# Molecular recognition between a minibinder and an ATP-dependent endonuclease

The target was an ATP-dependent endonuclease from Pseudomonadota, possibly a single domain of it.

Target sequence: MPADFKCGSGVIAIKEDGVHIIAIGGTSFRRYLELARLLENRVAALRDNDGNYQQNCDERYADVICSRSRVFADRDNTRSTFEISLYQDNADLCDTLFRGPRRTLTVQEYMLANKAEAAFRLLQLHAGELTVPDYIQEALAWIRE

Starting binder sequence: MLVILFDKSGGREATPEEILYKYFILLALVAISPDPEIRRAARRALRWSRRAEREIRREAARRR

Every structure and every effect on binding described here was computed, and none was measured.

## The binder's strand and the loop after it

The first step was K8W, in the loop following the binder's strand. The starting design had no reliable placement on the target, so K8 had no assignable partners. Predicted affinity was essentially unchanged, and the start remained the current lead. The large aromatic side chain left the binder just as poorly placed.

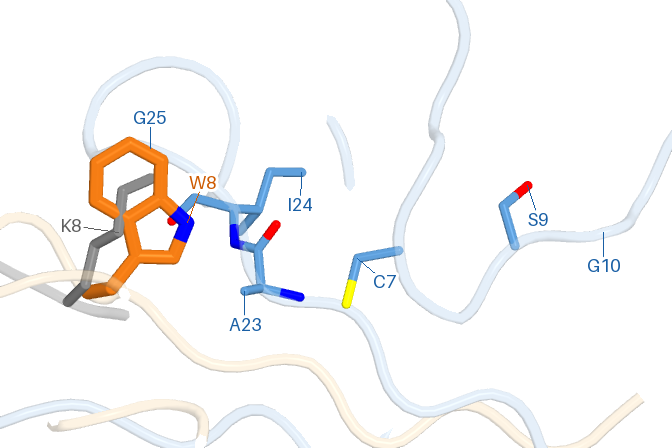
Binder swap K8W, with the old side chain in gray, the new one in orange and target residues, including A23, I24 and G25, in blue. Each close-up shows one of several predicted models, with close polar atoms joined by dashes; the text counts only contacts that most of the models share.

I4T/L5Y/W48L changed two strand positions and one in the binder's second helix, none of which had defined contacts. Again predicted affinity hardly moved, and the swaps were dropped. The model did place binder T4 against the backbone of target I22 and I24, and binder Y5 beside target F29 with a hydrogen bond to R47, while binder L48 found no steady partner. These plausible contacts do not explain the lack of gain.

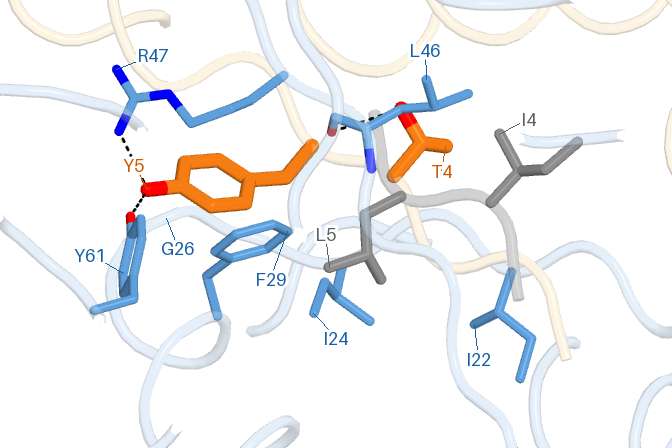
Binder swaps I4T/L5Y near target I22, I24, F29, L46 and R47, with the old binder laid onto the new pose.

## The middle of the first helix

Next came I25L, in the binder's first helix, where the isoleucine likewise had no assignable contacts. Predicted affinity was far higher, and this variant became the current lead. Binder L25 settled among target F82, L86, A119, L122 and L123, a hydrophobic patch formed by helices. Leucine and isoleucine are the same size but branch at different carbons, so shape was the likely cause, perhaps helped by leucine's greater preference for helices.

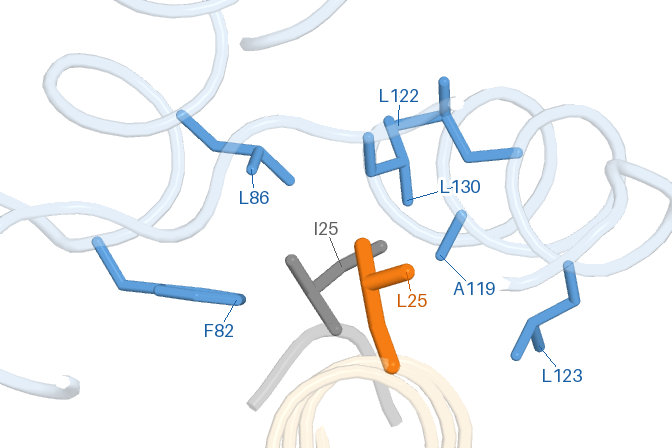
Binder swap I25L among target F82, L86, A119, L122, L123 and L130.

## Along the paired strands

L5F altered a binder strand residue that lay against target I22, I24, F29, Y32, V43 and A45 and paired its backbone with A44 and L46. The result was lower predicted affinity, so leucine stayed. Binder F5 lost those side-chain contacts and paired with target I22 and I24 instead, while binder M1 and L2 also gave up contacts. The ring was probably too large for the pocket and pushed the strand out of register.

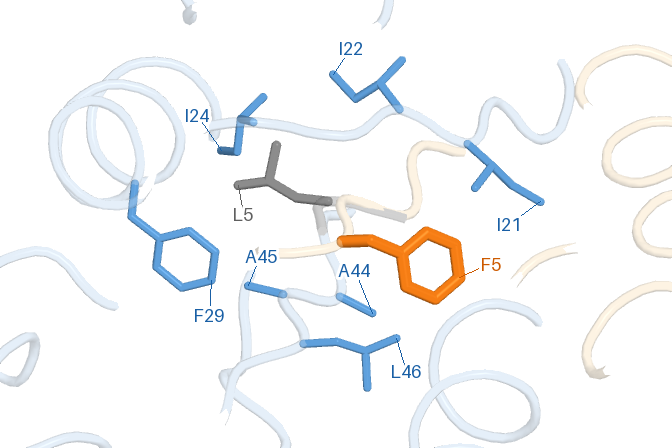
Binder swap L5F beside target I22, I24, F29, A44, A45 and L46.

One position along, F6W replaced a residue that shared backbone hydrogen bonds with target I22 and I24 and rested on A23. Predicted affinity came out far lower, and the swap was discarded. Binder W6 only grazed target I24 and D48, its backbone pairing was gone, and the whole binder shifted. The bulkier indole seems to have been hard to accommodate in the existing arrangement.

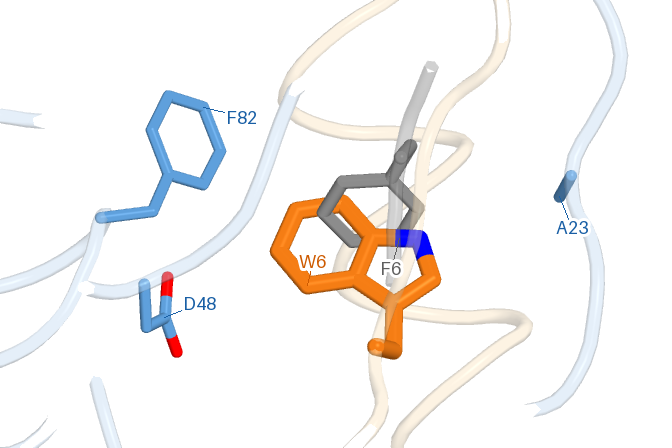
Binder swap F6W near target A23, D48 and F82, with the old binder laid onto the new pose.

K8P returned to the binder's loop, where the lysine now touched target A23 and I24 and made a backbone hydrogen bond with I24. This step gave higher predicted affinity and was carried forward. Binder P8 kept only the contact with target A23, and neighbouring binder D7 traded its contact with target R47 for one with G25. The contacts alone do not account for the gain; proline may have stiffened the loop where it leaves the strand.

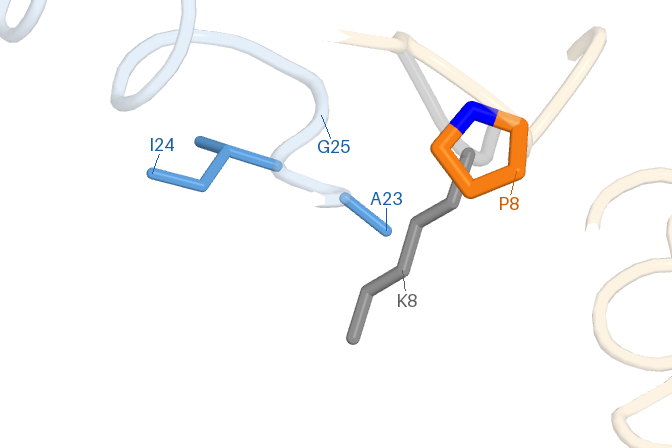
Binder swap K8P next to target A23, I24 and G25.

## The flanks of the helical patch

In the binder's first helix, K22F replaced a lysine that formed a salt bridge with target D48 and leaned on F82. With phenylalanine, predicted affinity was lower, and the current lead stood. The ring touched target A23 instead, and binder Y21 and L25 both lost contact with target L123. Removing the charge probably released a tether that helped seat the helix.

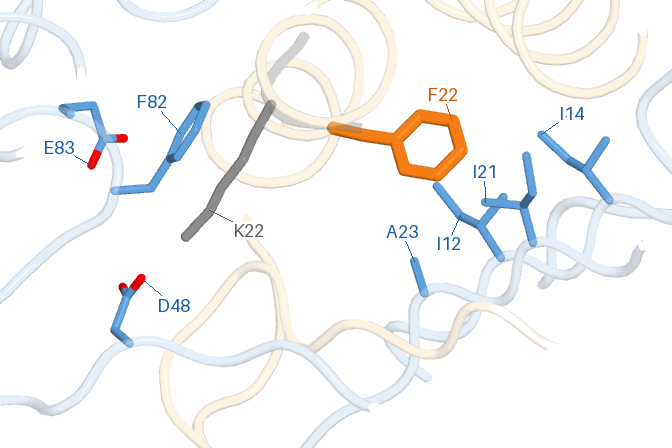
Binder swap K22F with target A23, D48, F82 and E83 among its surroundings.

At the end of that helix, I32K changed a residue that only brushed target G128, L130 and V132. Predicted affinity was higher, and the swap joined I25L and K8P in the current lead. Binder K32 formed hydrogen bonds to the backbone of target G128 and L130 and lay along V132. Lysine likely suited this spot because its amino group could reach exposed carbonyls while its carbon chain covered a nonpolar neighbour.

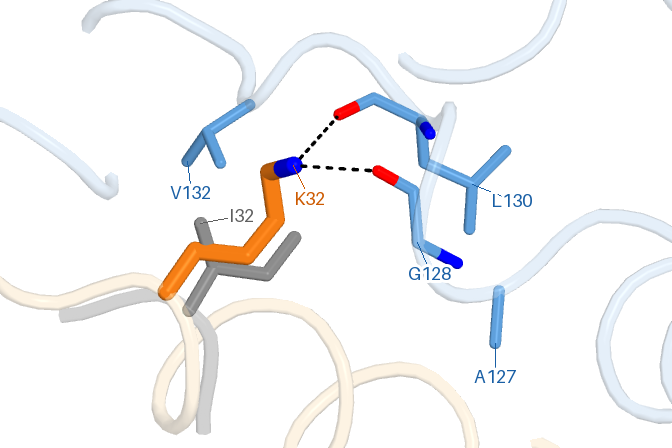
Binder swap I32K beside target A127, G128, L130 and V132.

## The strand's side chains and backbone

L2D/L5E/D7P changed three binder strand residues together. L2 had touched target V19, R42, I143 and R144, L5 had filled the pocket around target I22 and F29, and D7 had met target G25 and F29; each also paired with target backbone. Lower predicted affinity followed, and the set was rejected. None of the new residues held a steady contact, and the binder moved. Charges in nonpolar sites and a proline unable to donate a backbone hydrogen bond could each have contributed.

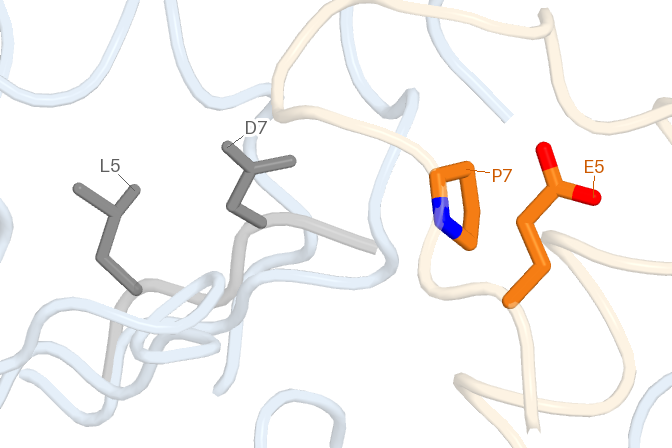
Binder swaps L5E/D7P, with the old binder laid onto the new pose and no target residue near enough to draw.

The step V3S/D7P/A28P combined the same strand proline with two other swaps. Binder V3 had nestled against target I22, Y32 and V43, binder D7 had paired with target L46, and binder A28 had skimmed target L123 and A127. Predicted affinity was far lower, and nothing was kept. Binder S3 gained a hydrogen bond to target Y32 but lost I22, P7 lost the backbone pairing, and P28 pressed closer to the alanine's partners. A less hydrophobic strand, broken pairing and a proline-strained helix were all plausible costs, which this step could not separate.

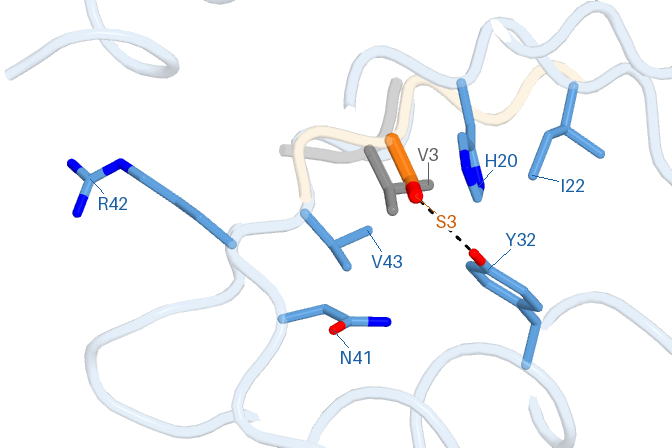
Binder swap V3S near target I22, Y32, R42 and V43.

## The long loop and the helix face

A14L concerned a binder loop alanine with no lasting target contact. It left predicted affinity about level, and the current lead retained alanine. The leucine reached target K115, but touching a flexible, charged side chain at the rim probably buried too little surface to matter.

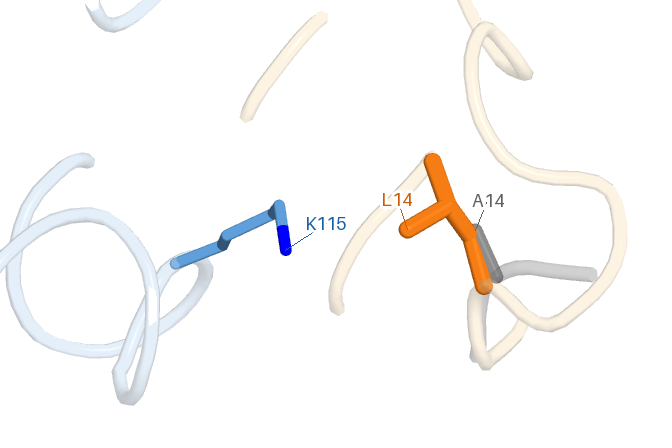
Binder swap A14L beside target K115.

Before G10H/L25Y/K32L, binder G10 lay lightly against target D48 and D50, binder L25 occupied the helical patch, and binder K32 bonded to the backbone of target G128 and L130. The combination had lower predicted affinity and was set aside. Binder H10 gained a hydrogen bond to target D48, and Y25 stayed in the patch and bonded to the backbone of target A119. Binder L32 kept the lysine's neighbours without its hydrogen bonds. That loss, or crowding by the tyrosine, may have outweighed the new bonds.

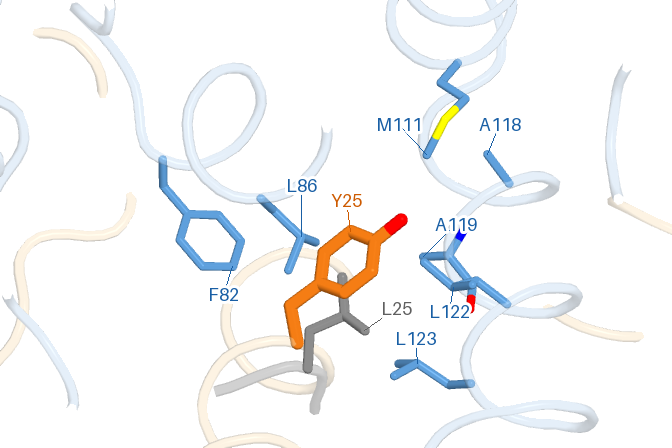
Binder swap L25Y among target F82, L86, A119, L122 and L123.

## The strand's aromatic position and the salt bridges

F6W/K22L/D35P involved binder F6, paired with target I22 and I24, and binder K22 and D35, which formed salt bridges with target D48 and R144 respectively. Predicted affinity ended far lower, leaving the current lead in place. This time binder W6 kept its pairing and reached target L46 and F82, but both salt bridges vanished and the binder shifted. The result agreed with the earlier single swaps at binder positions 6 and 22, though no one change could be blamed.

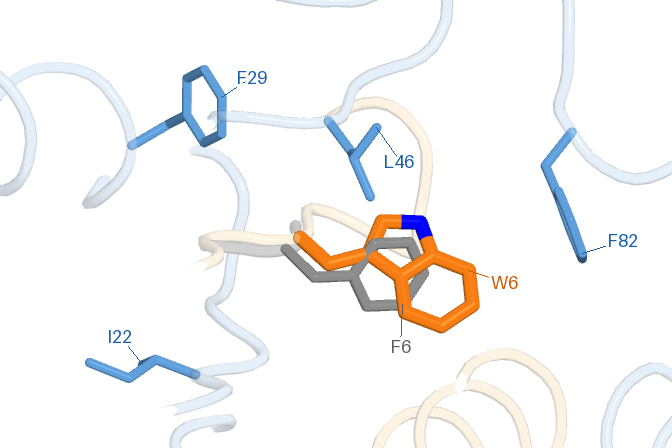
Binder swap F6W near target I22, F29, L46 and F82.

F6A/D35Y/W48Q revisited the same strand residue and the partner of target R144, along with binder W48, which had no steady contact. Here predicted affinity was lower, and the swaps were not retained. Binder A6 preserved the backbone pairing, Y35 touched target R144 without a salt bridge, and binder Q48 remained free. The missing charge pair was a possible cause, as was the removal of large rings that may have supported the binder's own fold.

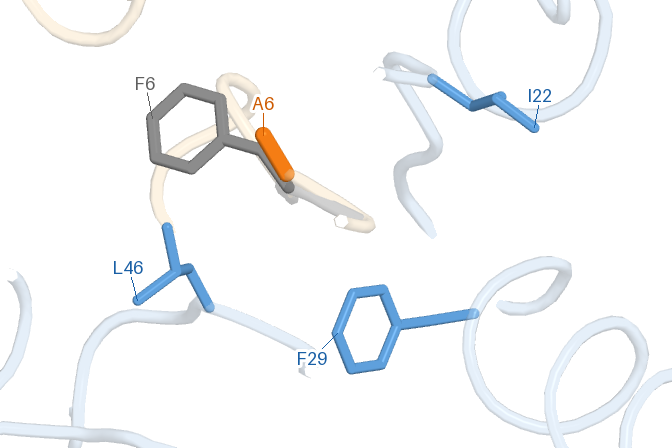
Binder swap F6A near target I22, F29 and L46.

## The rim and the hydrophobic pockets

In L2I/A14L/E53M, only binder L2 had held steady contacts, pairing with target G18 and H20 and touching V19, R42, I143 and R144. Predicted affinity was higher, and all three swaps entered the current lead. Binder I2 kept the pairing and the contacts with target V19 and I143, L14 met target K115, and M53 brought the binder's second helix onto target F120 and L123. Since A14L alone had been neutral, the gain more likely came from methionine's new hydrophobic contacts, isoleucine's preference for strands, or the combination.

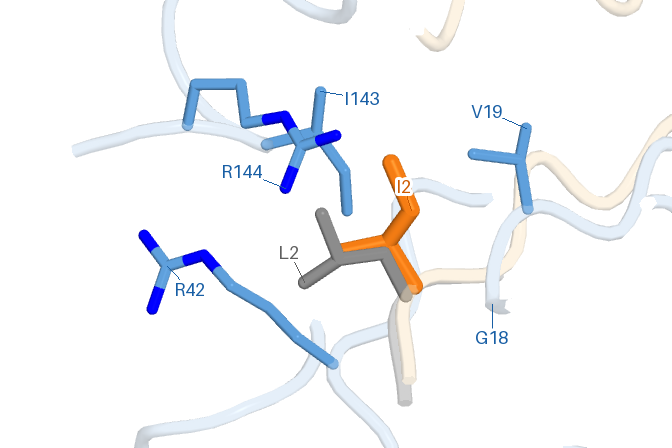
Binder swap L2I beside target G18, V19, R42, I143 and R144.

L5T/P8T/L29V acted on binder L5 in its strand pocket, P8 beside target A23, and binder L29, which touched target F82, L86, L130 and V132. The variant showed far lower predicted affinity and was not adopted. Binder T5 stayed paired but lost target F29, Y32 and V43, while binder V29 lost target L86 and L130 and picked up I136. Binder T8 added hydrogen bonds to target I24. Underfilled pockets and a looser loop probably cost more than the added polar contacts returned.

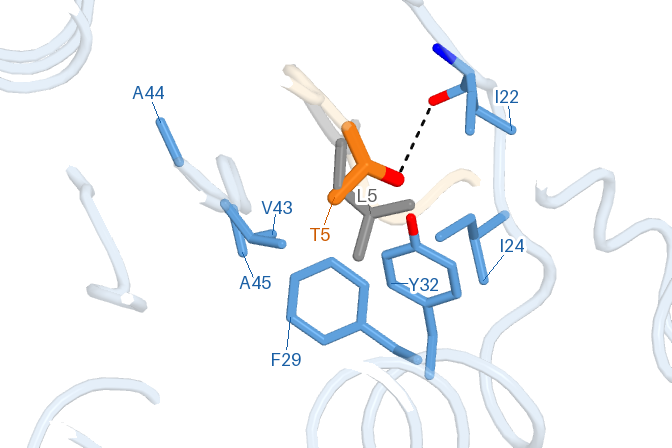
Binder swap L5T among target I22, I24, F29, Y32, V43 and A45.

## The interface as a whole

The best design carried L2I/K8P/A14L/I25L/I32K/E53M. It had a confidently modelled interface and far higher predicted affinity than the start.

Final binder sequence: MIVILFDPSGGRELTPEEILYKYFLLLALVAKSPDPEIRRAARRALRWSRRAMREIRREAARRR

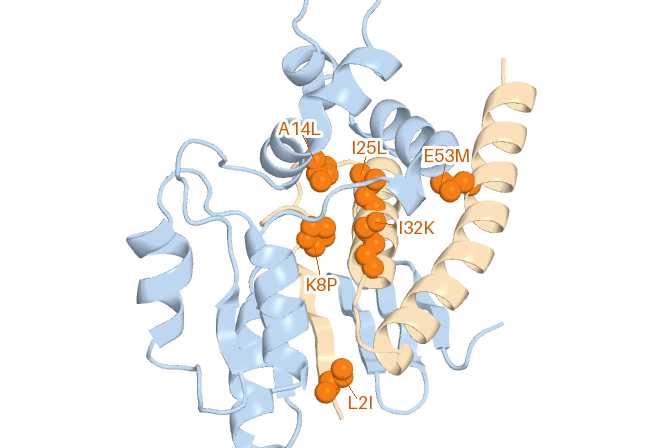
The final complex, with the target in pale blue, the binder in pale orange and the side chains that differ from the start as orange spheres.

The predictions favored a binder strand paired on both sides, with target G18 to I24 along one edge and R42 to L46 along the other. That strand did best with medium-sized aliphatic side chains at binder positions 2, 3 and 5, phenylalanine at 6, and proline just beyond it at 8.

On the binder's first helix, they favored leucine at 25, the single swap with the largest predicted gain, with L29 beside it against target F82 and L86. Around this core, the preferred binder had K22 facing target D48 and E83, K32 reaching the backbone of target G128 and L130, D35 facing target R144, and M53 covering target F120 and L123. The evidence for binder positions 2, 3, 29, 35 and 53 came only from combined swaps.

The predictions disfavored enlarging binder L5 to phenylalanine or F6 to tryptophan, and replacing the charge at 22 with a hydrophobic side chain. Less directly, they argued against polar or undersized residues in the hydrophobic pockets, and against proline within the paired strand or the first helix.